Redesigning a small binder for ribosomal protein L22

The target is the 50S ribosomal protein L22 from the endosymbiont GvMRE of the fungus Glomus versiforme. The site poses a mixed chemical problem. Leucines, prolines and two aromatic residues offer greasy surface, but lysines and arginines surround them, and polar side chains and exposed backbone sit in between. A binder has to cover the nonpolar parts without leaving the polar ones unsatisfied, and it has to live with a great deal of positive charge. The binder is a 90-residue helical protein whose first stretch is a loop rich in aspartate and tyrosine. Every structure and every change in binding described here was computed, not measured.

Target sequence: MKKNSSSPANLIIRCRSLTISPQKMRPVVNLVRRKEIDYSLNTLRFLPQKGARILHKILQGAVKQVDKKPEKEKKNFYISQIRVDQGSIRKKLIIRAKGSANTLRQATSHLFLCLSPKEENK

Starting binder sequence: DDDDYYYDDDYYDDDDYFTDNDFYEAVMLRFMERYLENPEKMSIKELEEFFLETYEKVAKENGLPYNEKKARAYIFGRPNLLEFLEFLSQ

Structure prediction before any mutation:
Amino acid sequence: MKKNSSSPANLIIRCRSLTISPQKMRPVVNLVRRKEIDYSLNTLRFLPQKGARILHKILQGAVKQVDKKPEKEKKNFYISQIRVDQGSIRKKLIIRAKGSANTLRQATSHLFLCLSPKEENK
Amino acid sequence: DDDDYYYDDDYYDDDDYFTDNDFYEAVMLRFMERYLENPEKMSIKELEEFFLETYEKVAKENGLPYNEKKARAYIFGRPNLLEFLEFLSQ
């Protein structure tokens, strides 16, 4: 099998500090992993989760970048890799009347997204 | 469609309640997980019943009452859901 060192058709998108925890984002990501972009956009459009809204916006931006590619490379793209990494956790202190305090945590996520052209059969 | 309410969505607190919005999100997630594991294509009628079955399962798992008439009104009063099931049936 010959080595192929050229894969310029892939589109890599990294989003940092998304305002959603990995725990809430990963189930949404799992629903669209390895699915075509059109399927993913239609599916995410209907999901009520915040993670679906975030991912839908990210994929819409990715479609614009795919549309800029030469027509030879404008075939259906699919989500070949997608993962959620834990970002920083912000803490917010809420002061109660008796001087006691509650700690609120705001988790963030980093998203790695790789879009690849769907391989055509010969 | 602004996401400025960060502490409402990813807020970790030991006293969090299971809200009505949390229930619908759980049903949709479970439905999609079950749908993706199903090798057979379903008609819109089959998808409606599959969704209701999922709704009942999630309600039971969370100790919530289930009434099919109310579940249908709750779910099928959502115009986005019917459009989604039609998309999946194609």
């Amino acid at each position: 099998m010959k080595k192929n060192s050229s894969s310029p058709a892939n589109l890599i998108i990294r989003c940092r500090s998304l305002t959603i925890s990995p725990q809430k984002m990963r189930p949404v990501v799992n629903l669209v992993r390895r699915k075509e972009i059109d399927y993913s956009l239609n599916t995410l459009r209907f999901l009520p989760q915040k993670g679906a809204r975030i991912l839908h916006k990210i994929l819409q931006g990715a479609v614009k970048q795919v549309d800029k590619k030469p027509e030879k490379e404008k075939k259906n793209f699919y989500i070949s890799q997608i993962r959620v990494d834990q970002g920083s956790i912000r803490k917010k202190l809420i002061i109660r009347a008796k001087g006691s305090a509650n700690t609120l945590r705001q988790a963030t996520s980093h998203l790695f997204l790789c879009l690849s052209p769907k391989e055509e059969n010969k | 469609d602004d996401d400025d309410y960060y502490y409402d969505d990813d807020y970790y607190d030991d006293d969090d309640y299971f809200t009505d919005n949390d229930f619908y999100e759980a049903v949709m997630l479970r439905f999609m997980e079950r749908y993706l594991e199903n090798p057979e294509k379903m008609s819109i009628k089959e998808l409606e019943e599959f969704f209701l079955e999922t709704y009942e399962k999630v309600a039971k798992e969370n100790g919530l009452p289930y009434n099919e008439k109310k579940a249908r009104a709750y779910i099928f009063g959502r115009p986005n859901l019917l459009e989604f099931l039609e998309f999946l049936s194609q």

In the starting model, two binder helices did most of the work. On helix 1, Y24, E25 and M28 lay against the target's P48 region, L29 met P27, and M32 and L36 met L31. On helix 4, E83 formed a salt bridge with the target's R45, while F84 and F87 covered T43, F46, Y39 and N42. From the loop, Y11 touched L104.

The first mutant combined L to Q at position 36, at the end of helix 1, with F to Y at position 87 on helix 4. Predicted binding was stronger, and the mutant became the running best. L36 had only rested against the target's L31. Q36 kept that contact, and its side chain added hydrogen bonds to the backbone of L31 and to Y39. Y87 kept N42 but lost Y39 as the pose shifted. The new hydrogen bonds probably helped, though the two substitutions were not separated.

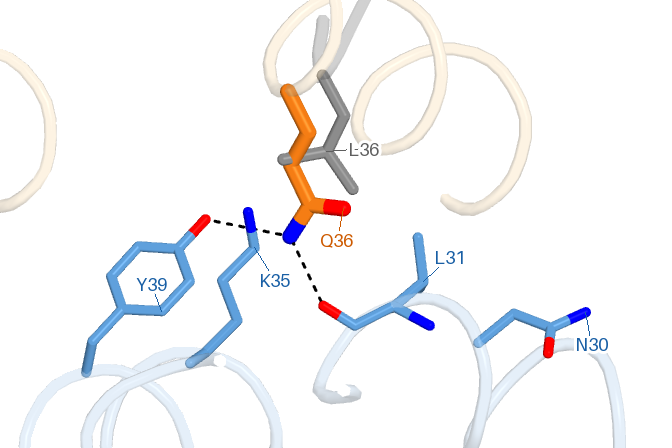
Close-up of L to Q at position 36, with the old side chain gray, the new one orange, and target residues N30, L31, K35 and Y39 blue. Here and below, any dashes link polar atoms that lie close in one sampled model; some don't hold up in repeat predictions, and the text doesn't count them.

Next came a single substitution, L to R at position 29, in the middle of helix 1. Predicted binding was far weaker, so the running best stayed as it was. L29 had been nestled against the target's P27 and L31; R29 made only glancing contact with P27 and Q49. The hydrogen bond from E25's backbone to Q49 also vanished. A likely reason is that a charged side chain is a poor replacement for a nonpolar one beside proline and leucine.

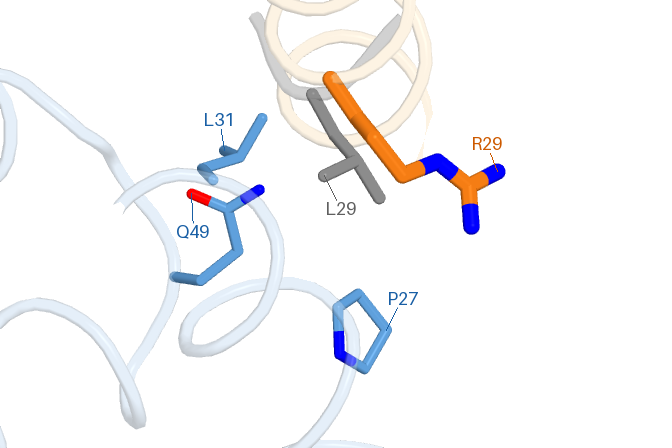
Close-up of L to R at position 29, with target residues P27, L31 and Q49.

Two helix 4 positions changed together in the next mutant: F to Y at 84 and Y to I at 87. Predicted binding was about the same, and the substitutions were not carried forward. Y84 held on to the target's F46 but lost T43, while I87 exchanged N42 for F46. M32 of the binder also picked up F46 and L47 in the shifted pose. These gains may have offset the losses.

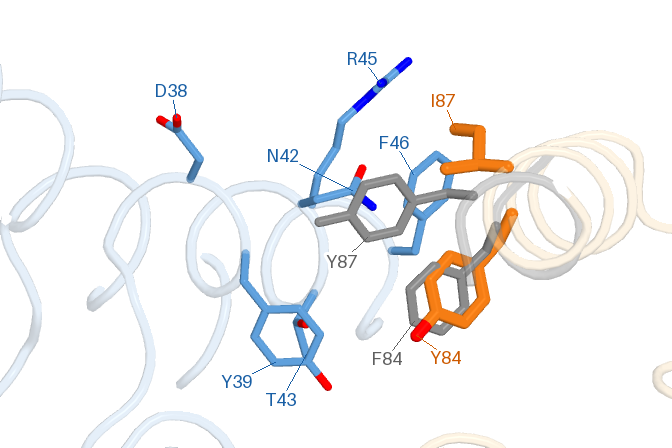
Close-up of F to Y at position 84 and Y to I at position 87, with target residues D38, Y39, N42, T43, R45 and F46.

The following mutant paired D to N at position 10, in the loop before helix 1, with Y to D at position 87. Predicted binding was far weaker, and the running best was kept. D10 had formed salt bridges with the target's K24 and K50 and a hydrogen bond with Q106, and Y87 had rested against N42. The model found no dependable placement for the mutant, so its contacts cannot be read, nor can the blame be divided.

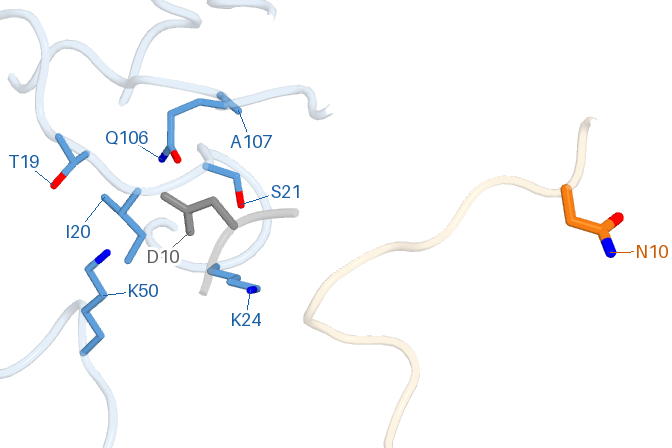
Close-up of D to N at position 10, the mutant laid onto the earlier design's pose, with target residues T19, I20, S21, K24, K50, Q106 and A107.

M to V at position 32 on helix 1 was then joined by N to R at position 80, at the start of helix 4. Predicted binding was stronger, and both substitutions entered the running best. V32 kept the target's L31 and added T43. N80 had hardly met F46; R80 lay against it, and its side chain hydrogen-bonded to the backbone of R45, despite sitting near that residue's like charge. E33 also gained contact with L31. The extra contacts fit the result, but either substitution could be the main cause.

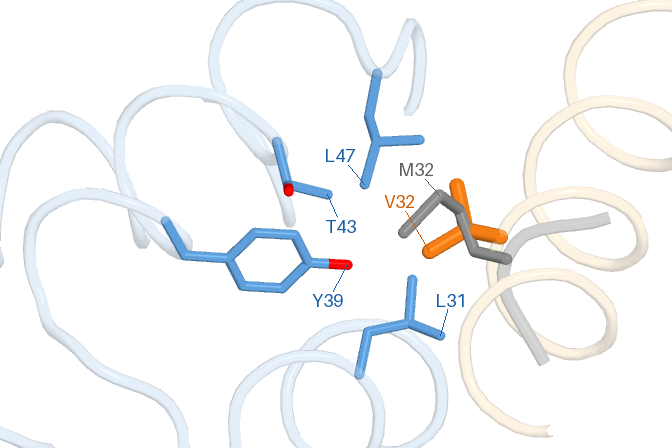
Close-up of M to V at position 32, with target residues L31, Y39, T43 and L47.

Another mutant carried E to K at position 25 on helix 1 and Y to L at position 87. Predicted binding was weaker, and neither substitution was kept. K25 retained E25's contacts with the target's P48 and Q49, including the hydrogen bond from its backbone to Q49, and L87 still met N42. F84, however, lost T43. One plausible factor is charge: lysine puts a positive group where a negative one had faced a strongly basic protein.

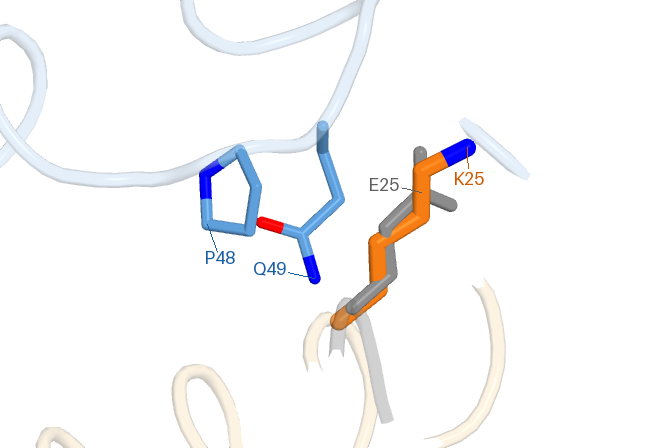
Close-up of E to K at position 25, with target residues P48 and Q49.

Q to G at position 36 came together with R to Y at position 80. Predicted binding was far weaker, leaving the running best unchanged. Q36 had contacted the target's L31 and K35 and hydrogen-bonded through its side chain to Y39 and the backbone of L31. G36, having no side chain, kept only a backbone hydrogen bond to K35. Y80 stayed against F46 but lost R80's hydrogen bond to the backbone of R45. Losing polar contacts at both positions probably hurt, in proportions that cannot be told.

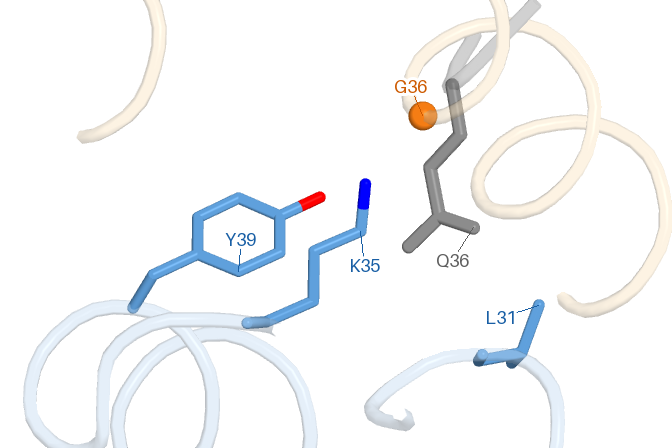
Close-up of Q to G at position 36, with target residues L31, K35 and Y39.

D to L at position 10 and E to N at position 25 made up the next mutant. Predicted binding was weaker, and the running best stood. D10 had bridged to the target's K24 and hydrogen-bonded to S21, whereas L10 made no lasting contact. N25 kept all of E25's contacts. Nearby, Y12 gained L104 and D15 gained K24, evidently without making up the difference. The loss of two negative charges facing a basic surface may explain it.

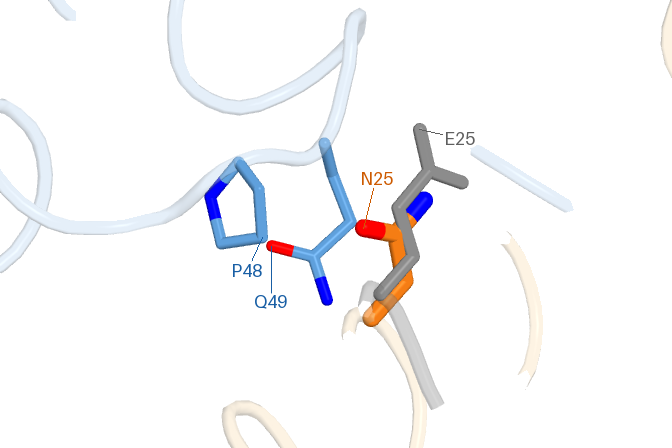
Close-up of E to N at position 25, with target residues P48 and Q49.

R to S at position 78, in the loop leading into helix 4, was tried alone. Predicted binding was about the same, and the substitution was not adopted. Neither side chain had any lasting contact with the target, which fits the lack of effect.

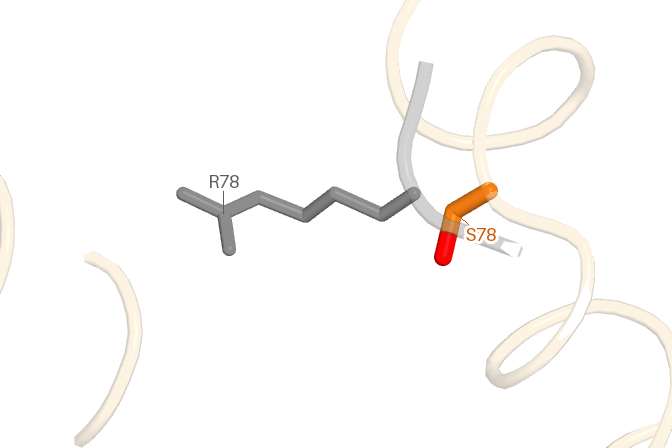
Close-up of R to S at position 78, where no target residue is close enough to be drawn.

The next mutant joined Y to D at position 11, in the loop, with F to I at position 84. Predicted binding was far weaker, and the running best was retained. Y11 had covered the target's L104; D11 only grazed T19, I20, K24 and K50. I84 kept F46 but lost T43. Elsewhere M28 lost L47, V32 lost T43 and Q36 lost K35, against a single gain, Y7 on T19. Both substitutions removed an aromatic ring from the interface, a likely but unseparated cause.

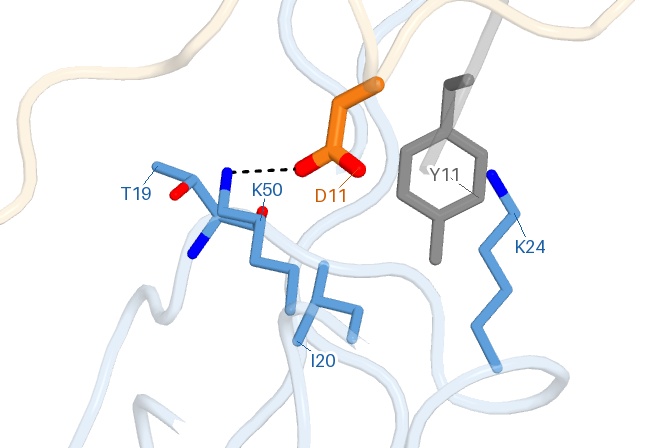
Close-up of Y to D at position 11, the old binder laid onto the new pose, with target residues T19, I20, K24 and K50.

At position 88, near the end of helix 4, L was changed to A. Predicted binding was far weaker, and L88 stayed. It had only brushed the target's Y39, and A88 did not reach it. M28 also lost L47, and Q36 lost K35. So large a drop is hard to explain from such modest changes in contact.

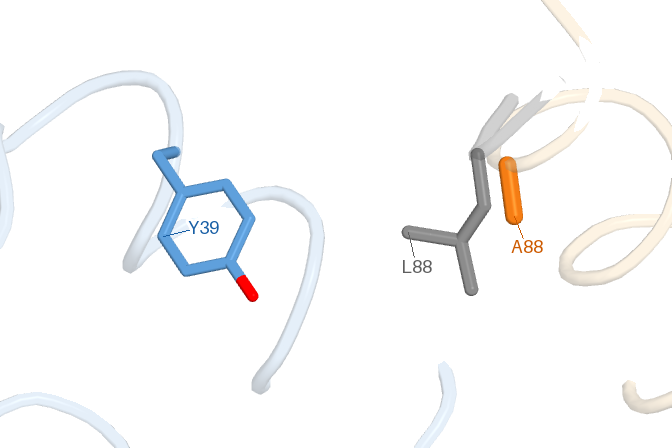
Close-up of L to A at position 88, with target residue Y39.

Y to N at position 35 on helix 1 was combined with R to Q at position 80. Predicted binding was far weaker, and the running best did not change. Y35 had only skimmed the target's Y39, while R80 had its hydrogen bond to the backbone of R45 and its contact with F46. Once more the model gave no trustworthy pose, so the contacts offer no explanation and the two substitutions cannot be told apart.

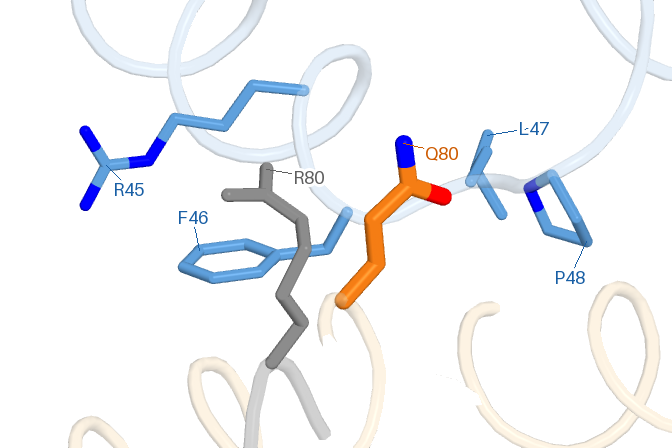
Close-up of R to Q at position 80, with target residues R45, F46, L47 and P48.

M to S at position 28, in the middle of helix 1, was made by itself. Predicted binding was stronger, and S28 joined the running best. M28 had covered the target's L47 and P48; S28 kept P48 and met F46 instead of L47. V32 and L81 now reached F46 and F84 reached N42, although R80 and E83 lost F46. The smaller side chain may have let its neighbors settle closer around F46.

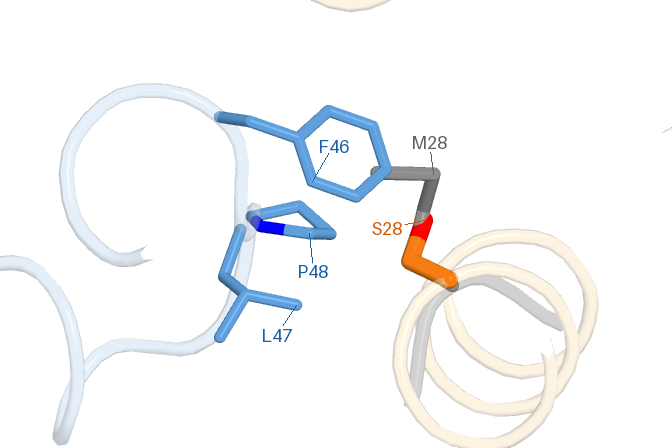
Close-up of M to S at position 28, with target residues F46, L47 and P48.

The same position was then changed from S to I. Predicted binding was far weaker, so S28 was kept. I28 returned to the target's L47 and P48, but V32 lost both T43 and F46, and L81 lost F46. Two gains, a salt bridge from D10 to K50 and contact between E83 and F46, did not compensate. Bulk at this position again seems to come at the neighbors' expense.

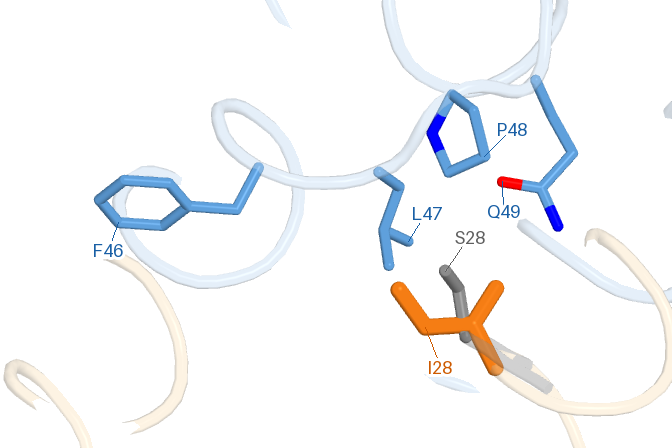
Close-up of S to I at position 28, with target residues F46, L47, P48 and Q49.

D to P at position 10 was paired with Y to F at position 87. Predicted binding was about the same, and neither was carried forward. In this pose D10 had made only passing contact with the target, and P10 made none that lasted. Y87 had hydrogen-bonded through its side chain to D38 and to the backbone of Y39; F87 lost those bonds but still covered Y39 and N42. The hydrogen bonds therefore seem to have added little to the prediction.

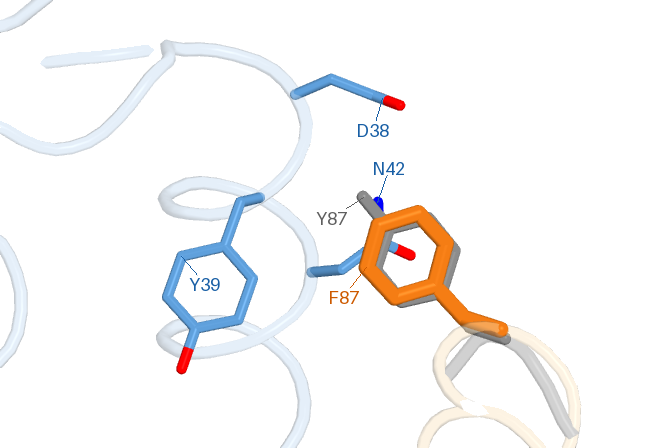
Close-up of Y to F at position 87, with target residues D38, Y39 and N42.

The next mutant had Y to E at position 6, in the loop, and E to M at position 25. Predicted binding was far weaker, and the running best held. Residue 6 merely grazed the target's Q106 before and after. M25 kept E25's contacts with P48 and Q49, and F51 even gained F46. Losing the negative charge at 25 may have contributed, but the contacts do not account for the size of the drop.

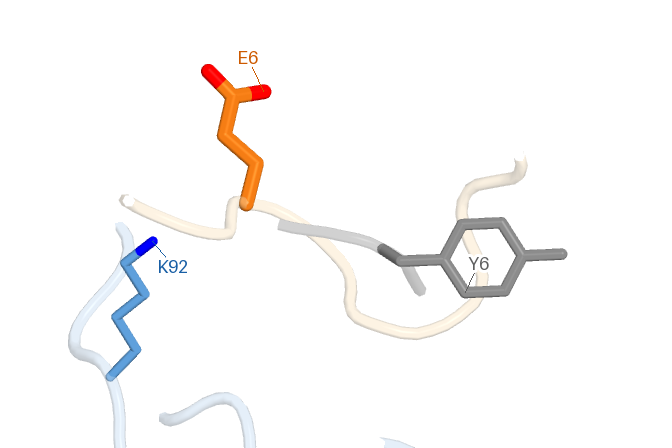
Close-up of Y to E at position 6, the old binder laid onto the new pose, with target residue K92.

Y to F at position 6 was tried with L to I at position 88. Predicted binding was about the same, and the running best was left alone. F6 lost Y6's faint contact with the target's Q106, while I88 still brushed Y39. Isoleucine is close to leucine in size and greasiness, which may be why it was tolerated.

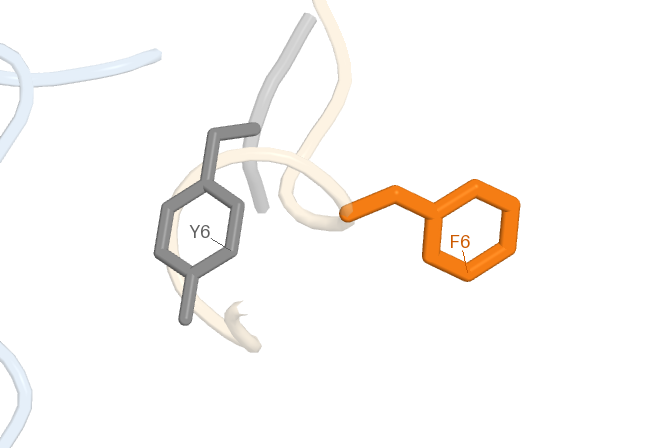
Close-up of Y to F at position 6, the old binder laid onto the new pose, where no target residue is close enough to be drawn.

Y to Q at position 6 was accompanied by R to W at position 80. Predicted binding was about the same, and both substitutions were set aside. Q6 grazed the target's R105 instead of Q106. R80 had by now been left with little more than its like charge near R45; W80 lay against R45 and F46, and F51 also reached F46. The added contact brought no predicted gain, for reasons the model does not reveal.

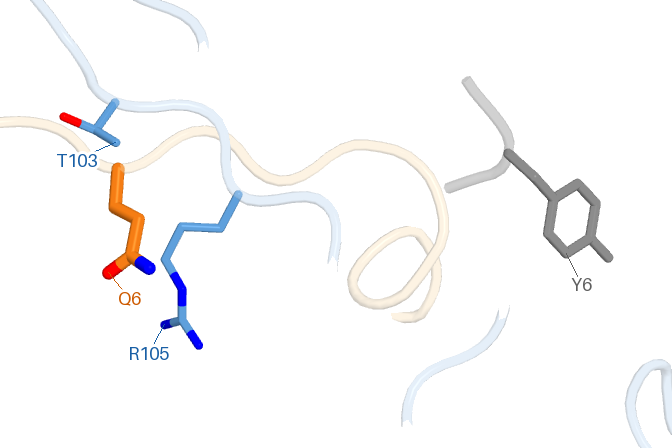
Close-up of Y to Q at position 6, the old binder laid onto the new pose, with target residues T103 and R105.

Y to F at position 7, in the loop, came with Y to Q at position 87. Predicted binding was about the same, and the running best was unchanged. F7 kept the target's L104 and added R105, including a hydrogen bond between the two backbones. Q87 kept N42 but lost D38 and Y39. The gains at one end may have balanced the losses at the other.

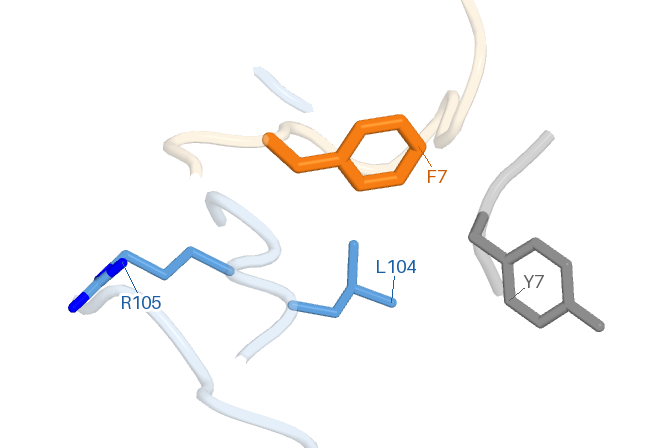
Close-up of Y to F at position 7, the old binder laid onto the new pose, with target residues L104 and R105.

The best design overall was therefore the mutant that gained S28, which also carries Q36, Y87, V32 and R80. Its predicted binding is far stronger than that of the starting design.

Final binder sequence: DDDDYYYDDDYYDDDDYFTDNDFYEAVSLRFVERYQENPEKMSIKELEEFFLETYEKVAKENGLPYNEKKARAYIFGRPRLLEFLEYLSQ

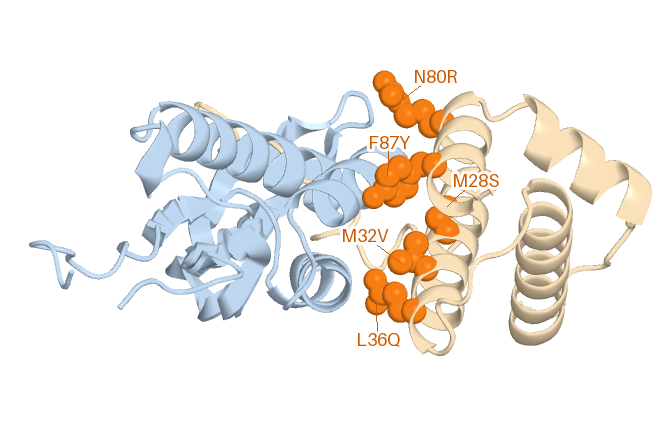
The whole final complex, target pale blue and binder pale orange, with side chains that differ from the start shown as orange spheres.

What this target wants, as far as the predictions go, is a close-fitting helix 1 backed by helix 4. The clearest lessons come from single substitutions. Position 29 favors a nonpolar side chain against P27 and L31, not a charged one. Position 28 favors a small one, serine over methionine or isoleucine, so that V32 and L81 can reach F46. Position 88 favors a bulky aliphatic residue, even though it hardly meets the target.

Other lessons are less certain because substitutions came in pairs. Position 36 appears to suit glutamine, which can satisfy polar groups around L31 and Y39. Valine at 32 works well against L31, T43 and F46. Position 84 probably needs an aromatic ring for F46. Glutamate at 25 looks worth keeping, since all three mutants that lost it were predicted to bind more weakly. Position 87 is forgiving: phenylalanine and glutamine both appeared in mutants that held level. Position 80 accepted arginine or tryptophan, and positions 6 and 78 look largely free. The predictions favor avoiding positive charge in the greasy center, bulk at 28 and the loss of side chains at 36 or 88.